# A nanobody against a Xylariomycetidae cell wall protein

The target was a cell wall protein from Xylariomycetidae, possibly a single domain of it.

Target sequence: MYAYRMLITTLMVAGAAVTSARSIAPRQFLQDGLACNIARLKIVGALGDTEDSIGQIQDTAVQNAATTGLQKAQGGVKTIAKAIVAGDAPPAAARDQVEAGLTAMGNALSGADTSDQAVVDAQESLDDATQAGQDVVSEC

Starting nanobody, numbered sequentially rather than by an antibody scheme: EVQLVESGGGVVQPGGSLRLSCVASRITDDLYIMAWYRQTPGNQRDWLATITRHGPTYYADSVKGRFTVSRDNAKNTVYLQMNSLRPEDTALYYCRDNRRNYWGQGTLVTVSS

Backbone model:
């Protein structure tokens, strides 16, 4: 919860590009920024849910592989958040890192024993995170 | 209660192709994560491929590049396109609804040696 709130607050402050919106069309900017910021909140929330589910996975090899992918995706999100707070465009490499992390998690979970409910839960929340990441690309 | 029915199995020569279908009926919700497995006599079911609700796909190394999973949500159907079939692909093929933990009855694929 704290990590989610901290990340959201950072993204909201940076996404509130209020500093950059000072110039001209705040109403129009806020409309365009709302969909983008909703997508950013969704990916952060879904990654948090995925982290919780991964922590419950019984197979430690699967858990470790999925955690590695999760940390990669979280690192990319953190880099993006820092850029937004600084008023900079997010680096393309950070978006690639998020995608690579999401893909690595999907690969780690796909062959895992689905009689473990934590695996199924992680697969579903990861799918939500992947969709939210695609929404960020389209809306931001 | 959900029902999964696999079809499209049969006898094929090595190097041939088959397309399996898995039709879900008696469902009130959308299909979520669907997967294909196969089983040879005396062995456990082997995972082959998974397709998630939003479309991403994942494959076991043994079939990657030869098999393709896809879905048609309007028809509640999941497909497995199998190309470059080998004798070791001979098995009973199952689809699974991961969320509902339900299996179909299977469709037999025989690749002649």
């Amino acid at each position: 919860m704290y990590a989610y709130r901290m990340l959201i607050t950072t993204l909201m402050v940076a996404g509130a590009a209020v500093t950059s919106a000072r110039s001209i069309a705040p109403r129009q900017f806020l409309q365009d920024g709302l969909a983008c910021n909703i997508a950013r909140l969704k990916i952060v929330g879904a990654l948090g849910d995925t982290e919780d589910s991964i922590g419950q996975i019984q197979d430690t090899a699967v858990q470790n592989a999925a955690t590695t992918g999760l940390q990669k995706a979280q690192g990319g999100v953190k880099t993006i958040a820092k850029a937004i707070v600084a008023g900079d465009a997010p680096p393309a490499a950070a978006r690639d890192q998020v995608e690579a992390g999401l893909t690595a998690m999907g690969n780690a979970l796909s062959g895992a024993d689905t009689s473990d409910q934590a695996v199924v839960d992680a697969q579903e929340s990861l799918d939500d995170a992947t969709q939210a990441g695609q929404d960020v690309v389209s809306e931001c | 209660e959900v029902q999964l029915v696999e079809s499209g199995g049969g006898v094929v020569q090595p190097g041939g192709s088959l397309r399996l279908s898995c039709v879900a009926s008696r469902i009130t919700d959308d299909l979520y994560i669907m997967a294909w497995y196969r089983q040879t006599p005396g062995n456990q079911r082997d995972w082959l491929a998974t397709i998630t609700r939003h479309g991403p796909t994942y494959y076991a190394d043994s079939v990657k590049g030869r098999f393709t999973v896809s879905r048609d949500n309007a028809k509640n159907t999941v497909y497995l396109q199998m190309n470059s079939l080998r004798p070791e692909d001979t098995a009973l093929y199952y689809c699974r609804d991961n969320r509902r933990n339900y299996w179909g009855q299977g469709t037999l694929v025989t690749v002649s040696s």

All structures and binding effects described here are computational predictions, not experimental findings.

## Binder positions 58 and 32

The first candidate carried Tyr58→Leu in the binder's CDR2, and its complex with the target was predicted to be far less stable than that of the starting design. Tyr58 had rested against a helical patch formed by target Gly106, Asn107 and Ser110. With leucine there, no reliable binding pose emerged. Glycine has no side chain and leaves a flat spot on a helix, which a broad ring may cover better than a branched aliphatic group can.

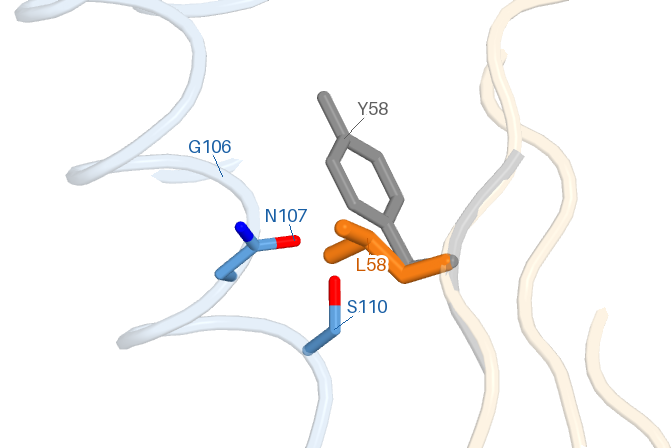
Tyr58→Leu laid onto the earlier design's pose near target Gly106, Asn107 and Ser110, with the old side chain in gray, the new one in orange and target residues in blue. Only one of the repeated predictions is pictured each time, with dashes for its possible hydrogen bonds; a bond that most other predictions lack is treated as absent in the text.

For the Tyr58→Lys variant, the predicted strength of binding shrank sharply. Again the binder could not be placed with confidence. Lysine is long enough to reach the same patch, but it is thin and flexible, and none of the target residues under the ring offered a negative charge to pair with it. Tyrosine stayed.

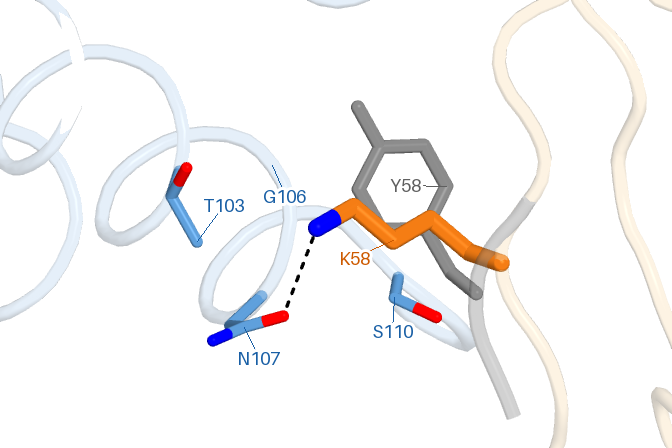
Tyr58→Lys beside target Thr103, Gly106, Asn107 and Ser110.

Carrying Tyr32→Gly in CDR1, the binder formed a modelled interaction that was stronger than that of the starting design. Tyr32 had only grazed target Glu124, and glycine made no consistent contact with the target, so the contacts did not explain the gain. Removing a bulky side chain may have given the loop room to settle. This candidate became the best design so far.

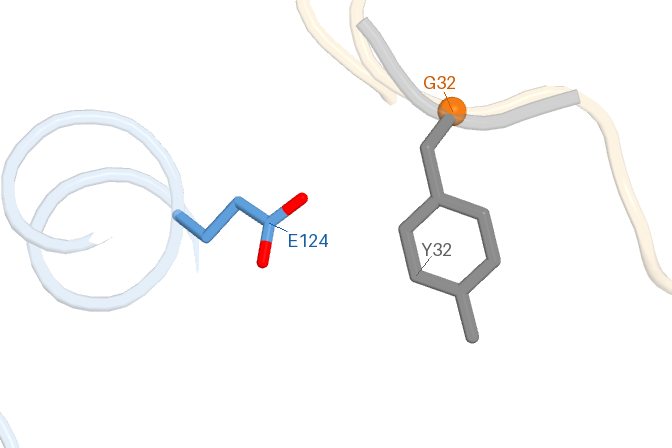
Tyr32→Gly near target Glu124.

For predicted binding to the target, Tyr58→Gly was very harmful. The substitution removed the side chain that had covered target Gly106, Asn107 and Ser110, and left the pose uncertain. The same tyrosine-to-glycine exchange had just helped at binder position 32. The likely difference was that one ring lay against the target while the other hardly reached it.

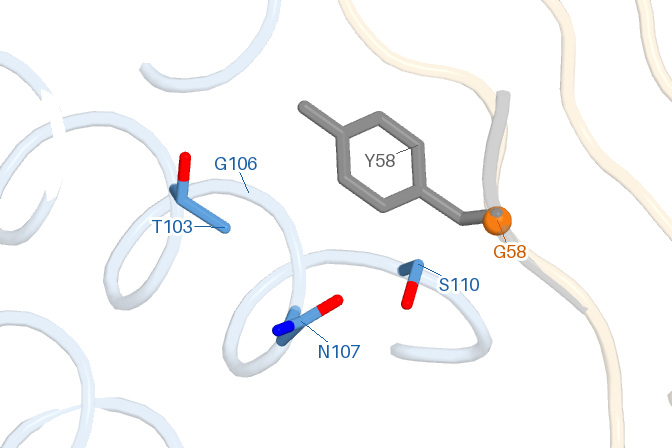
Tyr58→Gly laid onto the earlier design's pose, with target Thr103, Gly106, Asn107 and Ser110.

## CDR2 near target Asp127

The Arg53→Met variant's predicted binding outperformed the best design so far. Binder Arg53 had looked well employed: it formed salt bridges with target Asp127 and Asp128, pressed against Asp127 and hydrogen-bonded to the backbone of Glu124. Methionine kept only the hydrogen bond from its own backbone to Asp127.

Elsewhere, the backbone of binder His54 gained a hydrogen bond to target Asp127, and binder Asn98 came to rest against target Thr114. A small resettling of the interface may have helped, though the cause was unclear. Met53 was carried forward.

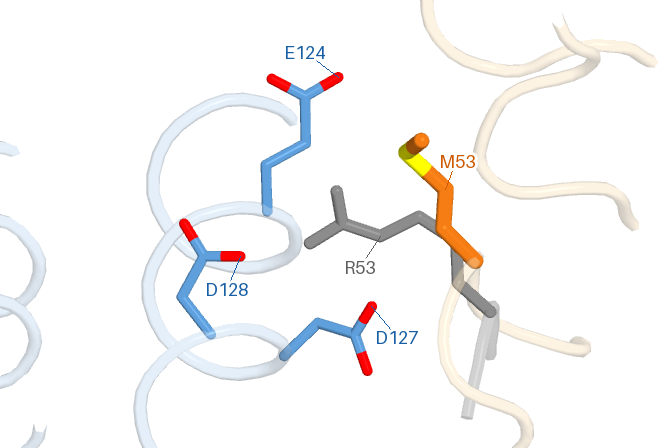
Arg53→Met beside target Glu124, Asp127 and Asp128.

With Pro56→Ser in place, the binder was predicted to hold the target more tightly. Both proline and serine at this CDR2 position only brushed target Asp127 and Thr130, so no new contact accounted for the improvement. Proline restricts the backbone, and serine may have let the loop relax into a more suitable shape. The best design so far now held Gly32, Met53 and Ser56.

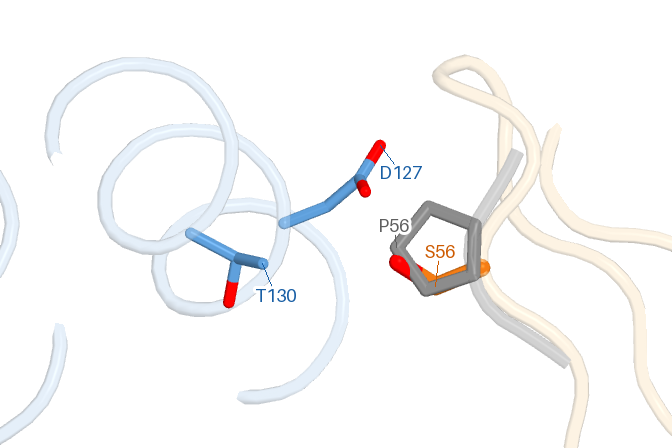
Pro56→Ser near target Asp127 and Thr130.

## CDR3 and CDR2 along the acidic helix

Carrying Arg99→Thr in CDR3, the complex appeared far less stable in the model than the best design so far. Binder Arg99 had lain across target Val120, hydrogen-bonded to Gln117 and formed salt bridges with Asp121 and Glu124. Short, neutral threonine made only glancing contact with Val120 and Glu124.

Binder Asn98 also lost its hydrogen bond to target Gln123. Framework Trp47 gained one to the backbone of target Ser110, but that evidently did not make up for the losses, and arginine was retained.

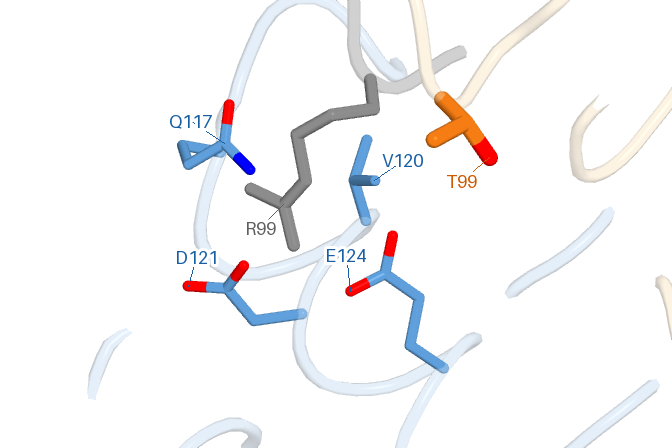
Arg99→Thr among target Gln117, Val120, Asp121 and Glu124.

For the Arg99→Tyr variant, computed binding strength fell steeply, and no dependable pose was found. Tyrosine is large and can donate a hydrogen bond, but it cannot replace arginine's salt bridges to target Asp121 and Glu124. Size alone did not seem to satisfy this acidic site.

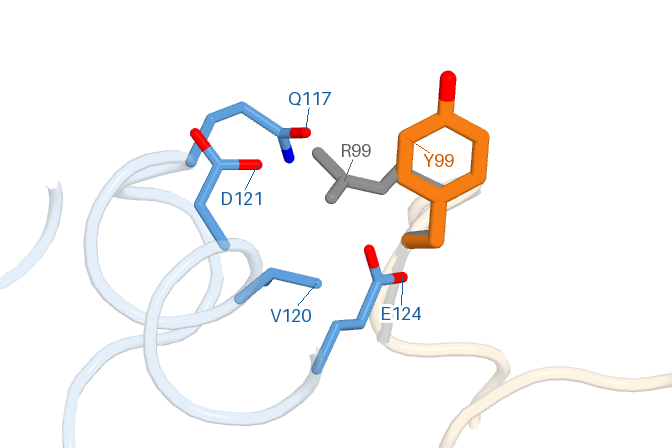
Arg99→Tyr laid onto the earlier design's pose, with target Gln117, Val120, Asp121 and Glu124.

Carrying Met53→Arg, the binder formed a predicted interaction that roughly matched that of the best design so far. The restored arginine kept the backbone hydrogen bond to target Asp127 and added a salt bridge to Asp128, with no clear benefit. Exposed salt bridges often earn little, because both partners must give up favorable contacts with water.

Undoing the earlier substitution did not undo its gain, so methionine's advantage may have been modest or dependent on the surrounding loop, which now held Ser56. Met53 stayed.

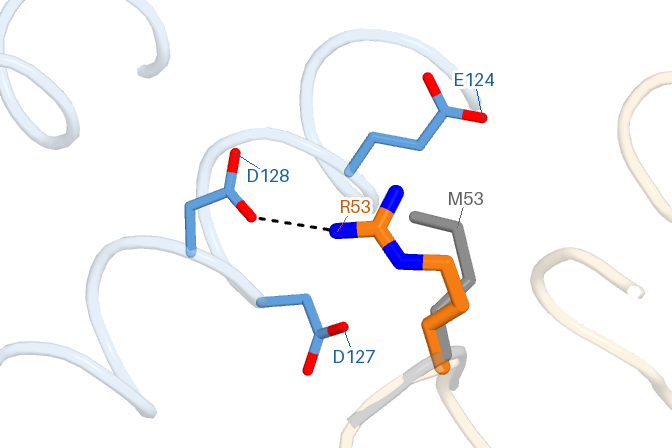
Met53→Arg beside target Glu124, Asp127 and Asp128.

In the predictions, Arg99→His was severely harmful to binding. Histidine managed a hydrogen bond to target Glu124, but the salt bridges disappeared, along with the contacts to target Gln117 and Val120. Histidine is shorter than arginine and mostly uncharged at neutral pH, which probably made it a poor substitute between two acidic side chains. The candidate was set aside.

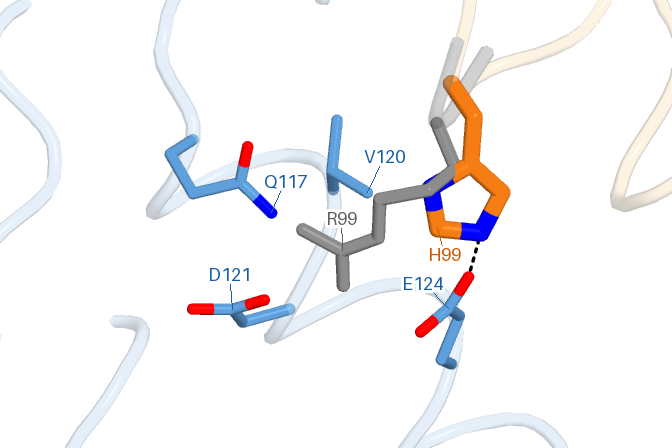
Arg99→His among target Gln117, Val120, Asp121 and Glu124.

The His54→Tyr variant's modelled binding was about level with the best design so far. Either residue at this CDR2 position leaned against target Asp127 and Gln131 and made a backbone hydrogen bond to Asp127. That bond needed no particular side chain, and the two rings apparently covered the surface about equally well. His54 was kept.

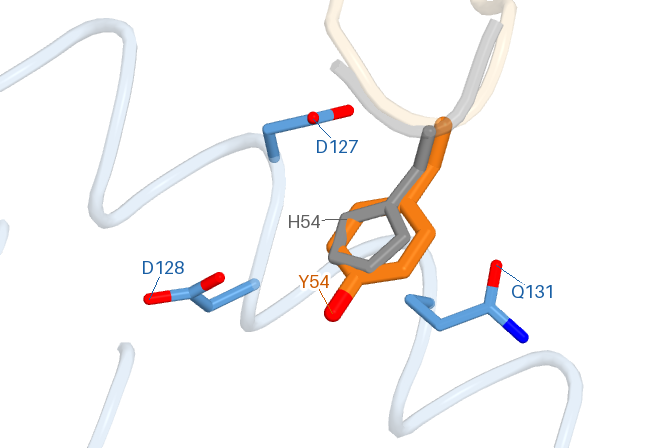
His54→Tyr beside target Asp127, Asp128 and Gln131.

Once Arg99→Leu was introduced, the binder was expected to hold the target far more loosely. The model gave it no trustworthy pose. Leucine could in principle suit target Val120, but it had nothing to offer Gln117, Asp121 or Glu124. Together with threonine, tyrosine and histidine, it suggested that binder position 99 needed both reach and a positive charge, and Arg99 remained.

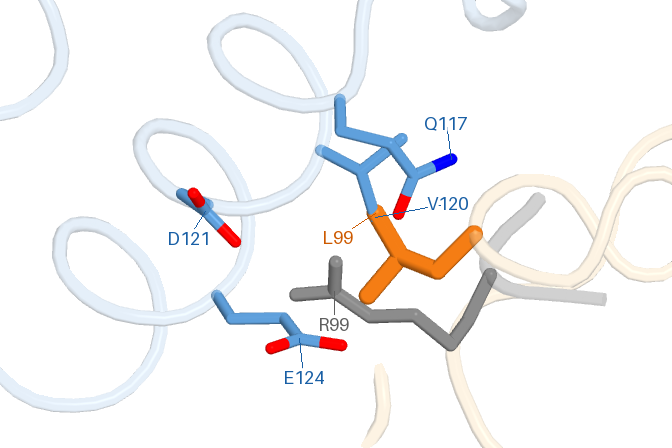
Arg99→Leu laid onto the earlier design's pose, with target Gln117, Val120, Asp121 and Glu124.

## CDR2 around target Ser110 and Asp127

Carrying Tyr58→Lys, now alongside Gly32, Met53 and Ser56, the complex was computed to be much less stable than the best design so far. This time there was a pose to inspect. Lysine touched target Gly106 and Ser110, as tyrosine had, and added a hydrogen bond to Asn107. Reaching the same residues was apparently not enough, perhaps because a flexible chain could not supply the broad, rigid face of a ring. Tyr58 was kept.

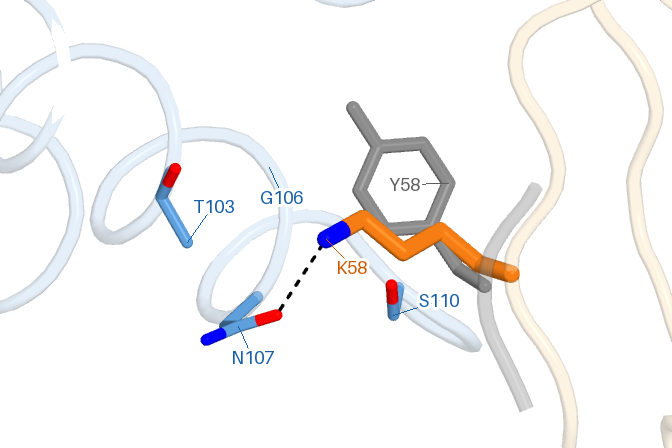
Tyr58→Lys against target Thr103, Gly106, Asn107 and Ser110.

For the Thr52→Tyr variant, the predicted strength of binding grew. Binder Thr52 had contacted only target Asp127, touching it and forming a hydrogen bond. Tyrosine gave up that bond but nestled against target Gln123, Leu126 and Asp127, and hydrogen-bonded to Ser110. It thus linked the acidic helix with the helical stretch beneath binder Tyr58.

Binder Trp47 and Thr50 also gained hydrogen bonds to the backbone of target Ser110, and Thr50 settled against that residue. The larger side chain probably filled space that threonine had left open and steadied its neighbors. This candidate became the best design so far.

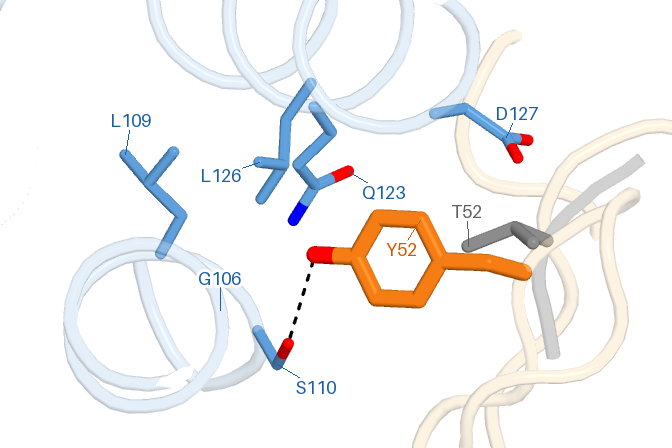
Thr52→Tyr with target Gly106, Leu109, Ser110, Gln123, Leu126 and Asp127.

Carrying Tyr58→Arg, the binder formed a modelled interaction far weaker than that of the best design so far. The ring had by now been covering target Thr103 as well as Gly106, Asn107 and Ser110. Arginine kept the last three and hydrogen-bonded to Asn107, but it lost Thr103, and binder Tyr52 lost contact with target Leu126. As with lysine, an added hydrogen bond seemed poor compensation for the ring, and the substitution was dropped.

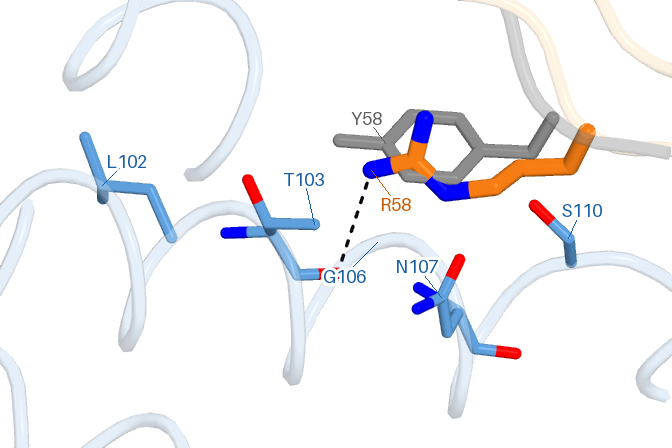
Tyr58→Arg beside target Leu102, Thr103, Gly106, Asn107 and Ser110.

For predicted binding, Met53→Arg, this time next to Tyr52, was essentially inconsequential. Both residues touched target Asp127 and hydrogen-bonded to it through the backbone. Arginine added salt bridges to target Asp127 and Asp128, and binder Arg99 gained packing against target Glu124. The additional contacts brought no clear improvement, which suggested that the backbone mattered more here than the charge. Methionine stayed.

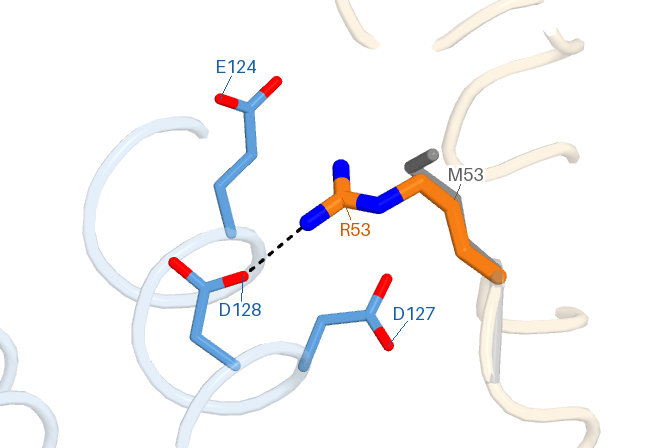
Met53→Arg near target Glu124, Asp127 and Asp128.

The Tyr52→Leu variant's computed binding fell far short of the best design so far. Leucine still touched target Asp127, but it lost the contacts with Gln123 and Leu126 and the hydrogen bond to Ser110. Hydrophobic character alone did not appear to serve this site. Like the original threonine, leucine probably lacked the length to span the two helical stretches, and it had no hydroxyl. Tyr52 was retained.

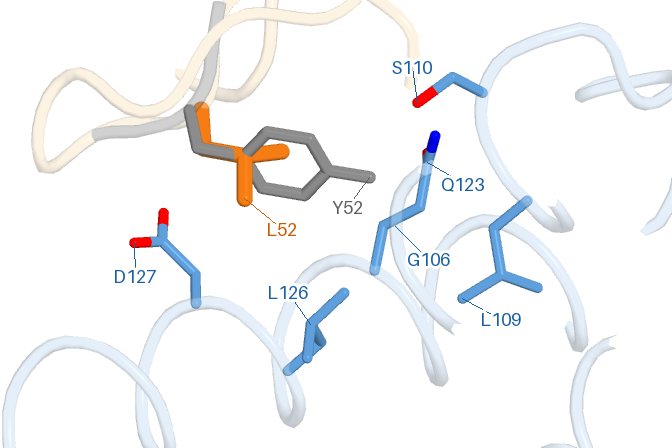
Tyr52→Leu with target Gly106, Leu109, Ser110, Gln123, Leu126 and Asp127.

With Tyr58→Asp in place, the binder was predicted to grip the target much more loosely. No convincing pose survived the change. Aspartate is short and strongly hydrated, and the uncharged patch of target Thr103, Gly106, Asn107 and Ser110 offered little to repay burying its charge. Tyrosine stayed once more.

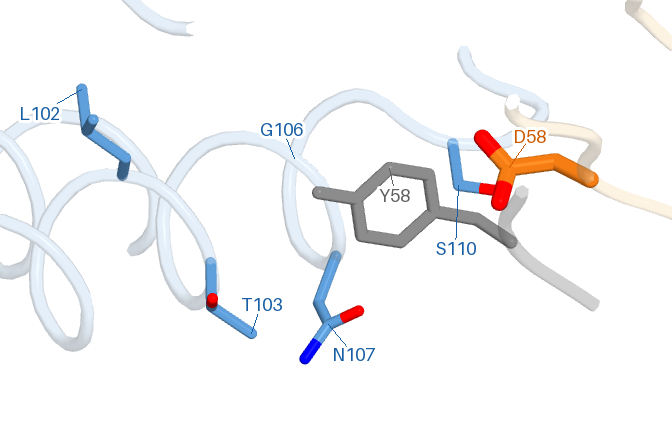
Tyr58→Asp laid onto the earlier design's pose, with target Leu102, Thr103, Gly106, Asn107 and Ser110.

## The whole interface

The best design overall combined Tyr32→Gly, Thr52→Tyr, Arg53→Met and Pro56→Ser. It was predicted to bind far better than the starting nanobody, and its interface was modelled with confidence.

Final sequence: EVQLVESGGGVVQPGGSLRLSCVASRITDDLGIMAWYRQTPGNQRDWLATIYMHGSTYYADSVKGRFTVSRDNAKNTVYLQMNSLRPEDTALYYCRDNRRNYWGQGTLVTVSS

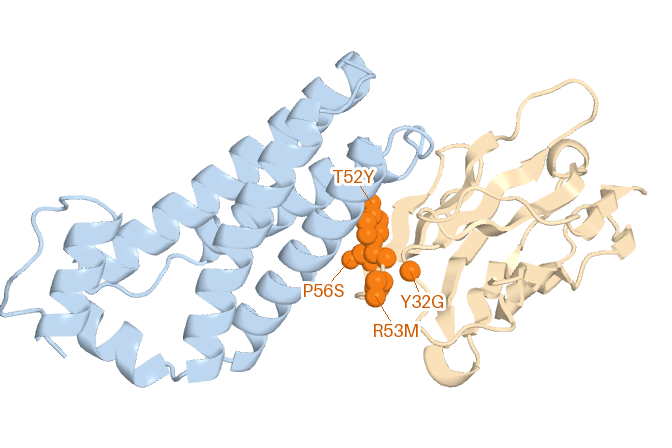
The final complex, with the target in pale blue, the binder in pale orange and the side chains that differ from the start as orange spheres.

## What this target wants from a binder

The predictions favored three side chains above all. Binder position 58 called for tyrosine, whose ring covered target Thr103, Gly106, Asn107 and Ser110, although no other aromatic residue was tried there. Position 99 called for arginine, long and positive, lying over target Val120 and pairing with Asp121 and Glu124. Position 52 did best with tyrosine, which rested on target Gln123, Leu126 and Asp127 while hydrogen-bonding to Ser110.

Around these, binder Trp47 and Thr50 held the backbone of target Ser110, Ile33 met target Gln123 and Glu124, and Arg96 and Asn98 engaged target Thr114. None of those binder residues was varied, so their preferences remained untested. Binder positions 53 and 54 held target Asp127 through their backbones and were more forgiving: methionine or arginine served at 53 in the later designs, and histidine or tyrosine at 54. At the margins, the predictions preferred glycine at binder position 32 and serine at 56, possibly for reasons of loop shape.

The predictions argued against small, aliphatic or charged replacements for binder Tyr58, against neutral replacements for Arg99, and against shortening Tyr52. They also gave no reason to chase polar contacts for their own sake, since extra salt bridges from binder position 53 brought no clear gain and a hydrogen bond to target Asn107 never made up for the missing ring.